The target was the enamine deaminase RidA from Actinomycetes, and the starting design was a helical minibinder of 82 residues.

Target sequence: MTSTGERRFEVFGFDVPWEHAVGYSQGLRTGDLVKVSGQLSHDLDGNVLHAGNFPAQLEATLGNLDRVLSNFGAHRSDVVEVNVYIVDLRANFDAAVAGLKWYFDDHRPTNTTVGVTALAFPQQLVEVAATAILPTQP

Starting design: SEELERRKEELLEALEEILDEILEEEPDIAVEDVRDIENFWRLRDELYELLKDDFPEVSEDDFISVYFEAFMAFYEKVKARQ

The two are predicted to dock like this:
Amino acid sequence: MTSTGERRFEVFGFDVPWEHAVGYSQGLRTGDLVKVSGQLSHDLDGNVLHAGNFPAQLEATLGNLDRVLSNFGAHRSDVVEVNVYIVDLRANFDAAVAGLKWYFDDHRPTNTTVGVTALAFPQQLVEVAATAILPTQP
Amino acid sequence: SEELERRKEELLEALEEILDEILEEEPDIAVEDVRDIENFWRLRDELYELLKDDFPEVSEDDFISVYFEAFMAFYEKVKARQ
Repeated sequence: MTSTGERRFEVFGFDVPWEHAVGYSQGLRTGDLVKVSGQLSHDLDGNVLHAGNFPAQLEATLGNLDRVLSNFGAHRSDVVEVNVYIVDLRANFDAAVAGLKWYFDDHRPTNTTVGVTALAFPQQLVEVAATAILPTQP
Repeated sequence: SEELERRKEELLEALEEILDEILEEEPDIAVEDVRDIENFWRLRDELYELLKDDFPEVSEDDFISVYFEAFMAFYEKVKARQ
């Protein structure tokens, strides 16, 4: 809105407690550009799920990514860049590859996948961020 | 434990057999349906309910991991028939 501190970006959140405490949005849209903050394996009440279980965390994380994309009318085939952060990458790489191949199929966005020492929650093993470009209307 | 790992391997084999039967009975299954996250979760929940009493040693969380492995192999088989 132009009169009360113009809002140039449409934003989305799950209304989980840490969004306000940390001060960020789960997703943000400007024009055709959609940015999705790193998703993790939380349920809609904000509980981090599946401690110690990388495949279960990955599927829950991809579910949350899909929810943010859907809020903006974006599809996984609109994703142009994905960033994946994995605790214990050597142990979890094959599962990550299998899940990402299933999720993106033949679309194949750009991908950066790295191992990290820790993520925001002690039990968190994976985080997935994405950038999508919505189709231009004819 | 070694016994838990053996039961998880037996569960994987059981899941793979069930998924192979689905593929045989539905040879025209759409890749789009197999990629649907809600279908993925619904099938997982159905198979858990079907098998949980046969594998009481396997926690629900461990079941999810074993299902993930079986399902990704199943997905590749569905794609190969395209």

The binder lay against two helical stretches of the target, roughly P55 to R67 and A95 to F104, and their neighboring loops. The end of its second helix met target R76, W102 and Y103, its third helix faced L62, E59 and W102, and its fourth ran from H50 and N53 across to D105 and D106. All structures and outcomes here are model predictions, and none has been checked by experiment. Each variant was compared with its parent, the best design up to that point.

## Variant 1: R42E

Binder R42, in the third helix, had no steady contact with the target. With glutamate in its place, predicted binding was greatly improved, and the change was kept.

E42 made no steady contact either, although binder Y75 gained a hydrogen bond to the backbone of target K101. The charge reversal may have acted indirectly, but the contacts do not explain so large a gain.

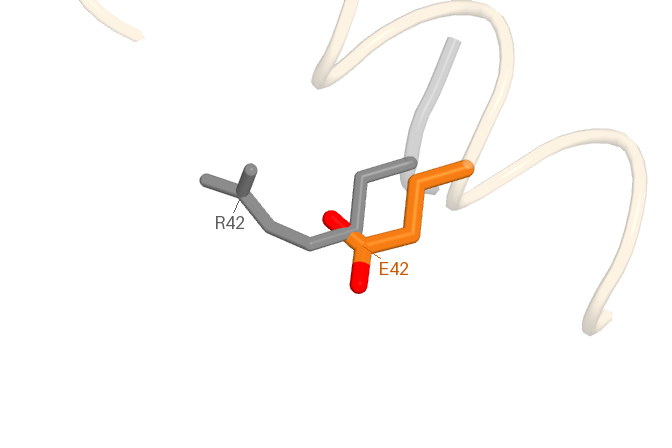
R42E, with no target residue near enough to draw; close-ups show the old side chain in gray, the new one in orange and target residues in blue. Here and below, any dashes link polar atoms that lie close in one sampled model; the text counts only contacts that most of the models share.

## Variant 2: R35K

In the second helix, binder R35 hydrogen-bonded through its backbone to target R76, despite their like charges. It also bonded to the backbone of target W102 and Y103 and rested against W102 and D105. Lysine made the modelled interaction much weaker.

The variant could not be placed on the target with confidence. Keeping the positive charge was not enough, perhaps because lysine's compact amino tip cannot reproduce the same hydrogen bonds.

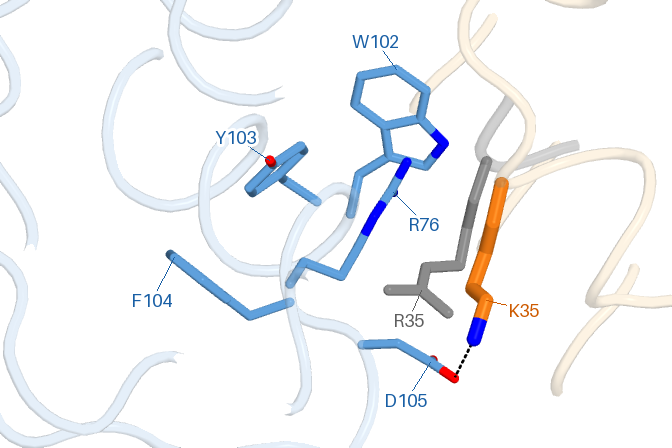
R35K with target R76, W102, Y103, F104 and D105.

## Variant 3: M72F

Binder M72, in the fourth helix, lay against target A98 and W102. Phenylalanine was predicted to be very harmful.

No reliable bound arrangement emerged. A rigid ring may not fit a space to which flexible methionine can adapt.

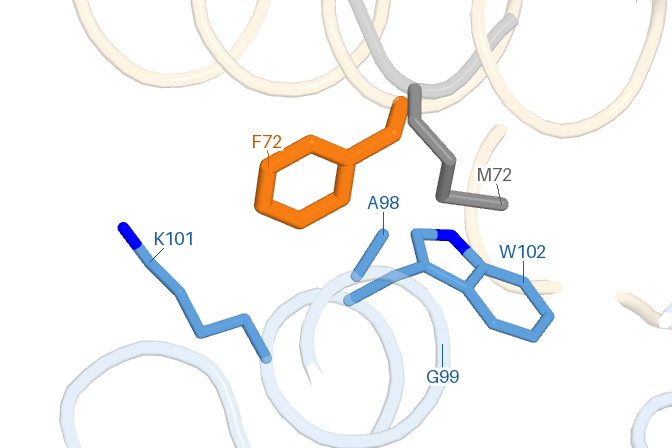
M72F with target A98, G99, K101 and W102.

## Variant 4: F68W

One turn earlier, binder F68 covered target P55, A95 and G99. With tryptophan, predicted affinity was far lower.

The model found no convincing placement. These small target residues offer a shallow nonpolar surface, for which the double ring was possibly too large.

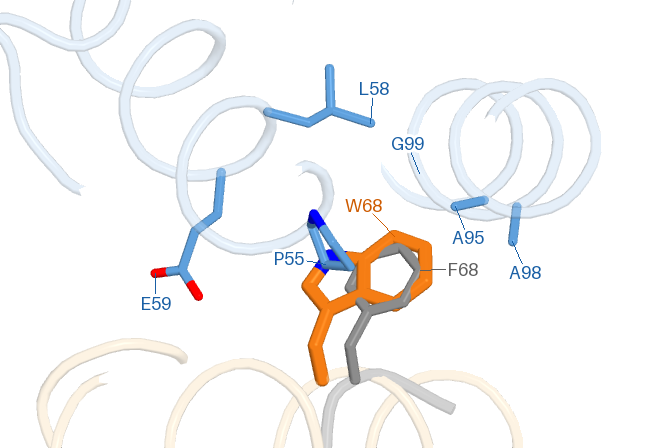
F68W with target P55, L58, E59, A95, A98 and G99.

## Variant 5: I64L

Binder I64, also in the fourth helix, touched target A56. Leucine reduced predicted binding.

L64 still touched A56, and binder W41 now reached it too. However, binder W41 and R44 lost their hydrogen bond and salt bridge to target E59, and Y75 lost its bond to the K101 backbone. Moving the side-chain branch probably shifted how the helices sat.

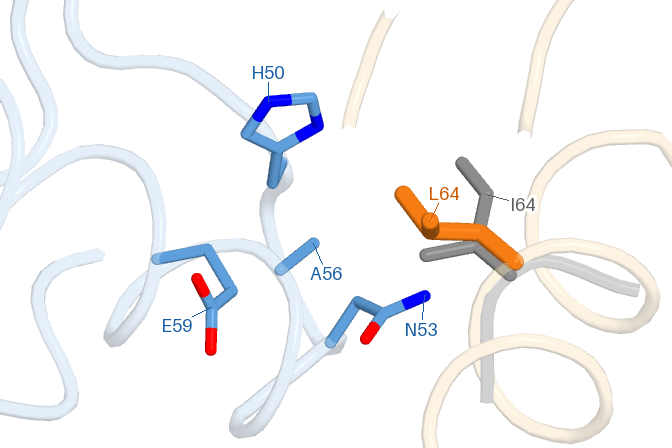
I64L with target H50, N53, A56 and E59.

## Variant 6: Y75F

Binder Y75, late in the fourth helix, rested on target K101 and W102 and hydrogen-bonded to the K101 backbone and D105. Phenylalanine left predicted binding essentially unchanged, and the parent was retained.

F75 kept only the contact with W102. The ring therefore seemed to matter more than the hydroxyl and its bonds.

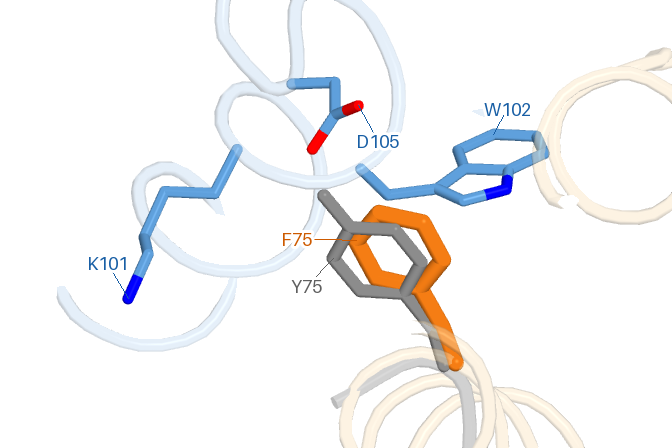
Y75F with target K101, W102 and D105.

## Variant 7: Y75P

Binder Y75, with its contacts to target K101, W102 and D105, was next replaced by proline. Predicted binding was far weaker.

The complex could not be modelled confidently. Proline removes the aromatic ring and lacks the backbone NH that a helix needs, and either could account for the result.

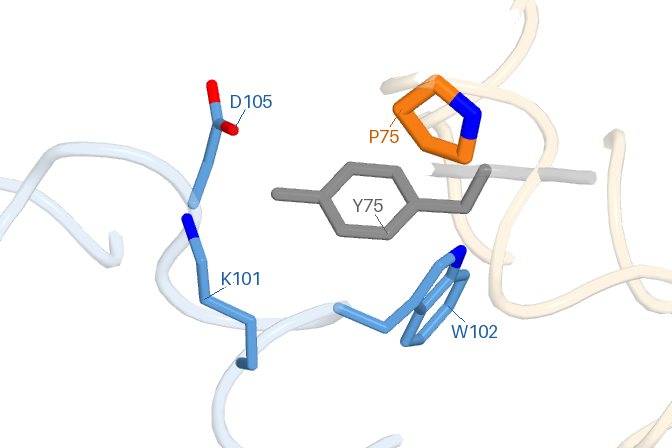
Y75P with target K101, W102 and D105.

## Variant 8: F68L

Leucine replaced binder F68 over target P55, A95 and G99. The modelled interaction got much weaker.

No dependable binding position was found. Leucine is nonpolar but smaller and branched, and may have covered the patch less well than a flat ring.

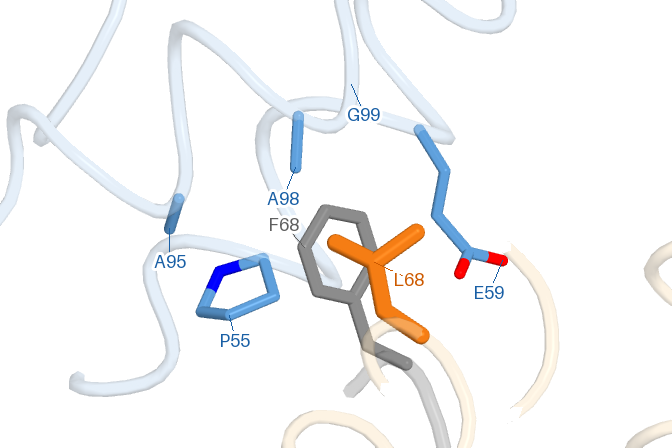
F68L with target P55, E59, A95, A98 and G99.

## Variant 9: F68M

Methionine was tried in place of binder F68, on the same patch of target P55, A95 and G99. Predicted affinity was much lower.

Again the placement was uncertain. With larger, smaller and more flexible side chains all faring poorly, the patch appeared to need phenylalanine's particular size and shape.

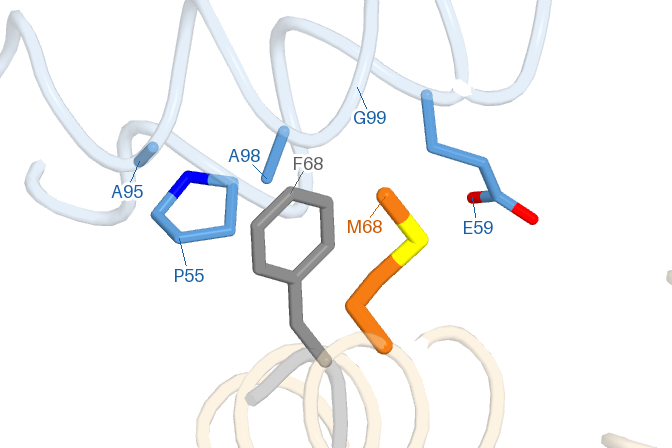
F68M with target P55, E59, A95, A98 and G99.

## Variant 10: E38D

Binder E38, early in the third helix, had no lasting target contact. Shortening it to aspartate was predicted to be harmful.

D38 also stayed clear of the target, while binder W41 gained contact with target R67 and F68 with L58. These gains do not explain the loss, though aspartate's lower helix propensity might.

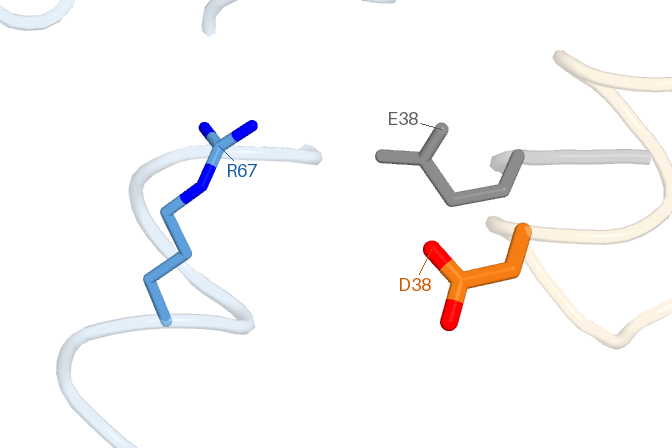
E38D with target R67.

## Variant 11: Y75R

Arginine replaced binder Y75 beside target K101, W102 and D105. Predicted binding was greatly reduced.

The variant had no well-defined position on the target. Arginine could in principle pair with D105, but it gives up the ring against W102 and brings positive charge near K101. The result again suggested a need for an aromatic side chain.

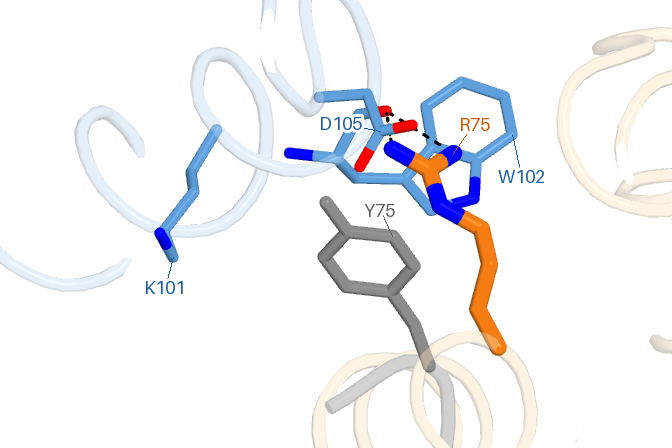
Y75R with target K101, W102 and D105.

## Variant 12: F40Y

Binder F40, in the third helix, lay against target E59 and W102. Tyrosine made predicted binding stronger, and this variant became the parent, carrying R42E and F40Y.

Y40 kept both contacts and added a hydrogen bond to E59, while binder F68 gained contact with target L58. Tyrosine likely suited a spot between an aromatic and an acidic residue because it offers both a ring and a polar tip.

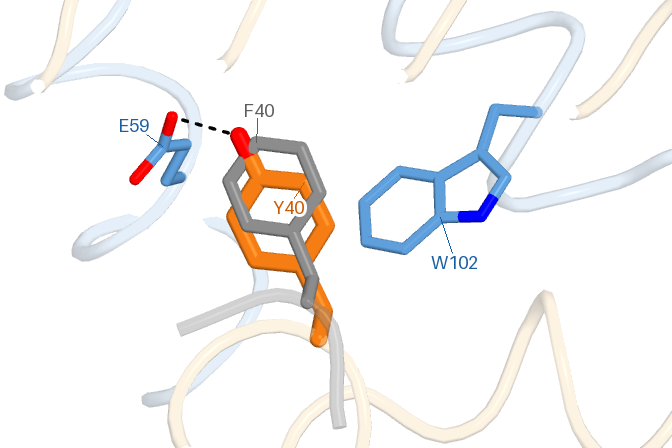
F40Y with target E59 and W102.

## Variant 13: I37T

Near the start of the third helix, binder I37 nestled among target L62, G63, D66, W102 and Y103. With threonine, predicted affinity was lower.

T37 hydrogen-bonded to target D66 and R76 but lost the packing. The polar bonds apparently did not compensate for leaving a largely nonpolar hollow underfilled.

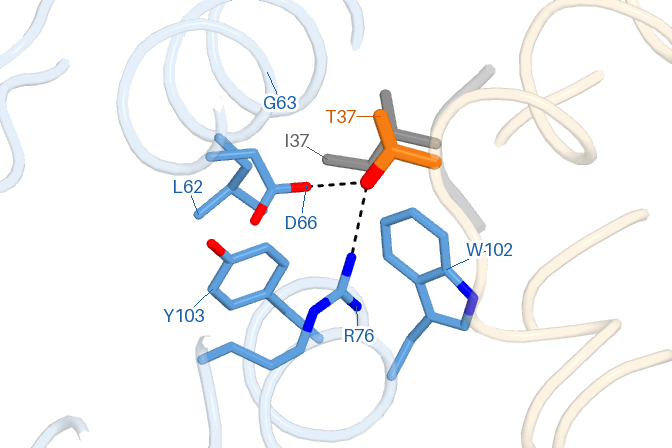
I37T with target L62, G63, D66, R76, W102 and Y103.

## Variant 14: S65I

Binder S65, in the fourth helix, hydrogen-bonded to N53 in a target loop. Isoleucine made the modelled interaction far weaker.

I65 pressed against target N53 and P55 without that bond. Binder D61 lost its hydrogen bond to target H50, and I37 and W41 lost contact with D66 and G63, respectively. The added bulk may have levered the binder out of position.

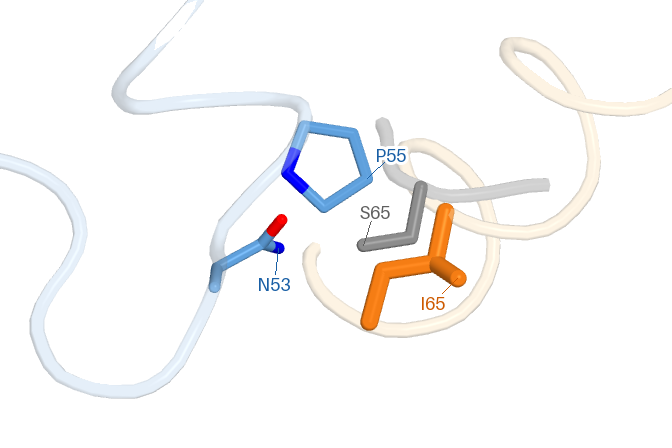
S65I with target N53 and P55.

## Variant 15: Y75F

Phenylalanine was tried again in the parent containing Y40, where binder Y75 touched target K101, W102 and D105 and bonded to D105 and the K101 backbone. The change was predicted to be harmless but no better, so tyrosine stayed.

As before, only the W102 contact remained, supporting the view that the hydroxyl was dispensable.

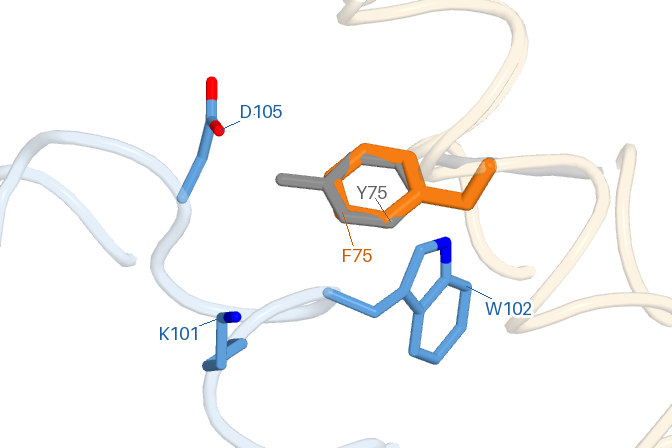
Y75F in the Y40 parent, with target K101, W102 and D105.

## Variant 16: R35Q

Glutamine replaced binder R35, which bonded to target R76 and the backbone of W102 and Y103, and touched D105. Predicted binding was about the same, and the change was not adopted.

Q35 preserved those contacts and removed the like-charge pairing with R76, while binder I37 lost contact with target D66. Given the lysine result, a flat hydrogen-bonding group, which arginine and glutamine share, seemed more important than charge.

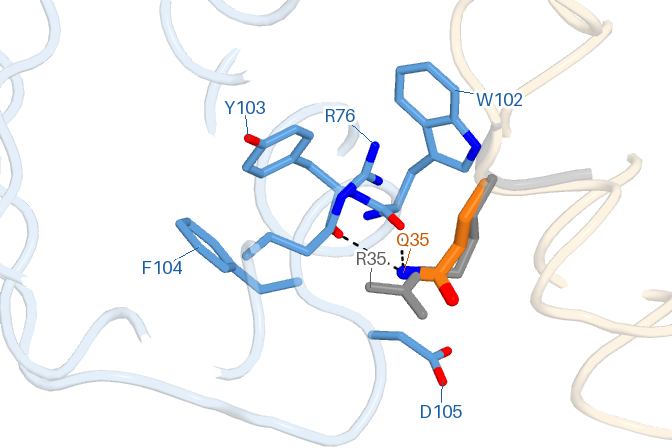
R35Q with target R76, W102, Y103, F104 and D105.

## Variant 17: M72F

Binder M72, still against target A98 and W102, was changed to phenylalanine in the newer parent. Predicted binding was again much weaker.

The model could not settle on a bound arrangement. The repeat suggested a poor local fit for the ring, whichever parent carried it.

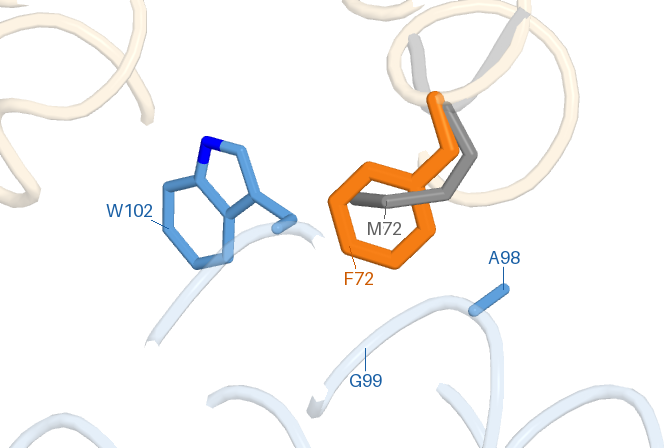
M72F in the Y40 parent, with target A98, G99 and W102.

## Variant 18: W41R

In this parent, binder W41 in the third helix touched only target G63. Arginine improved predicted binding and was carried forward.

R41 lay along target E59 and formed a salt bridge with it, which probably outweighed the nearby positive charge of target R67. Binder Y40 lost its hydrogen bond to E59, I37 its contact with D66, and F68 its contact with L58, so none of these appeared essential.

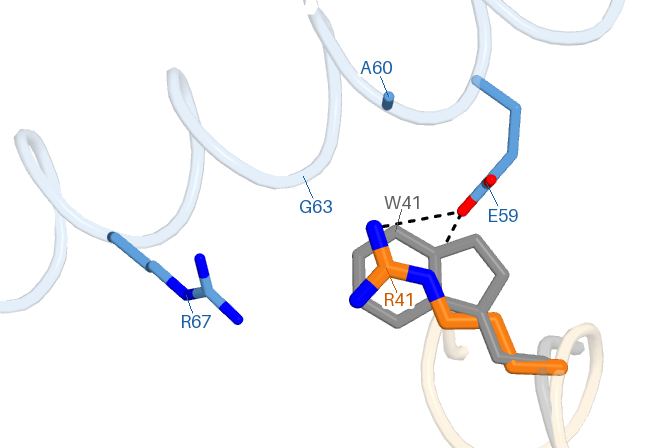
W41R with target E59, A60, G63 and R67.

## Variant 19: Y40V

Binder Y40, still resting on target E59 and W102, was changed to valine. Predicted affinity was lower, and tyrosine was retained.

V40 reached only W102. Binder I37 lost contact with target L62 and Y103, and R35 lost its packing against W102. Binder D61, S65 and F68 gained contacts with target H50, P55 and E59, respectively. The binder seemed to have tilted without a ring to bridge the two target helices.

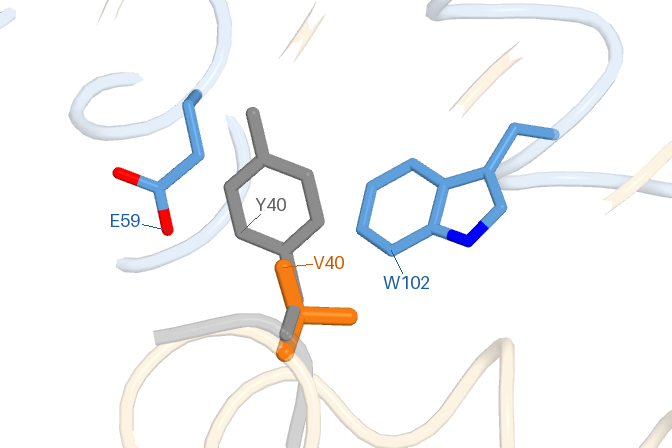
Y40V with target E59 and W102.

## The resulting design

The best design combined R42E, F40Y and W41R. Its predicted binding was much stronger than that of the starting design, and its interface was modelled with confidence.

Final design: SEELERRKEELLEALEEILDEILEEEPDIAVEDVRDIENYRELRDELYELLKDDFPEVSEDDFISVYFEAFMAFYEKVKARQ

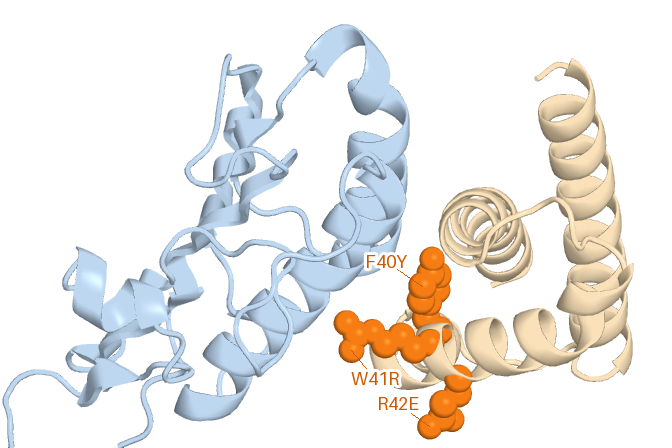
The final complex, with the target in pale blue, the binder in pale orange and the side chains that differ from the start as orange spheres.

## What this target wants

The predictions favor a nonpolar cluster around target W102, built from binder I37, Y40, F71, M72 and Y75, with F68 covering the adjacent P55, A95 and G99 patch. Among the residues tried, position 68 needed phenylalanine, 72 methionine, and 37 and 64 isoleucine. Position 75 accepted tyrosine or phenylalanine, and 40 did best with tyrosine. F71 was never varied.

Around that core, the predictions favor arginine at binder position 41 to pair with target E59, a small polar serine at 65 for N53, and arginine or glutamine at 35 for the backbone of W102 and Y103. Binder R44, E76 and K79 formed salt bridges with target E59, K101 and D105/D106, respectively, but their value was not tested. Glutamate was preferred at 38 and 42 despite making no steady contact.

The changes predicted to be harmful, and best avoided, include reshaping the side chains at 64, 68 or 72, removing the ring at 40 or 75, adding bulk at 65, placing lysine at 35, and trading nonpolar packing at 37 for hydrogen bonds.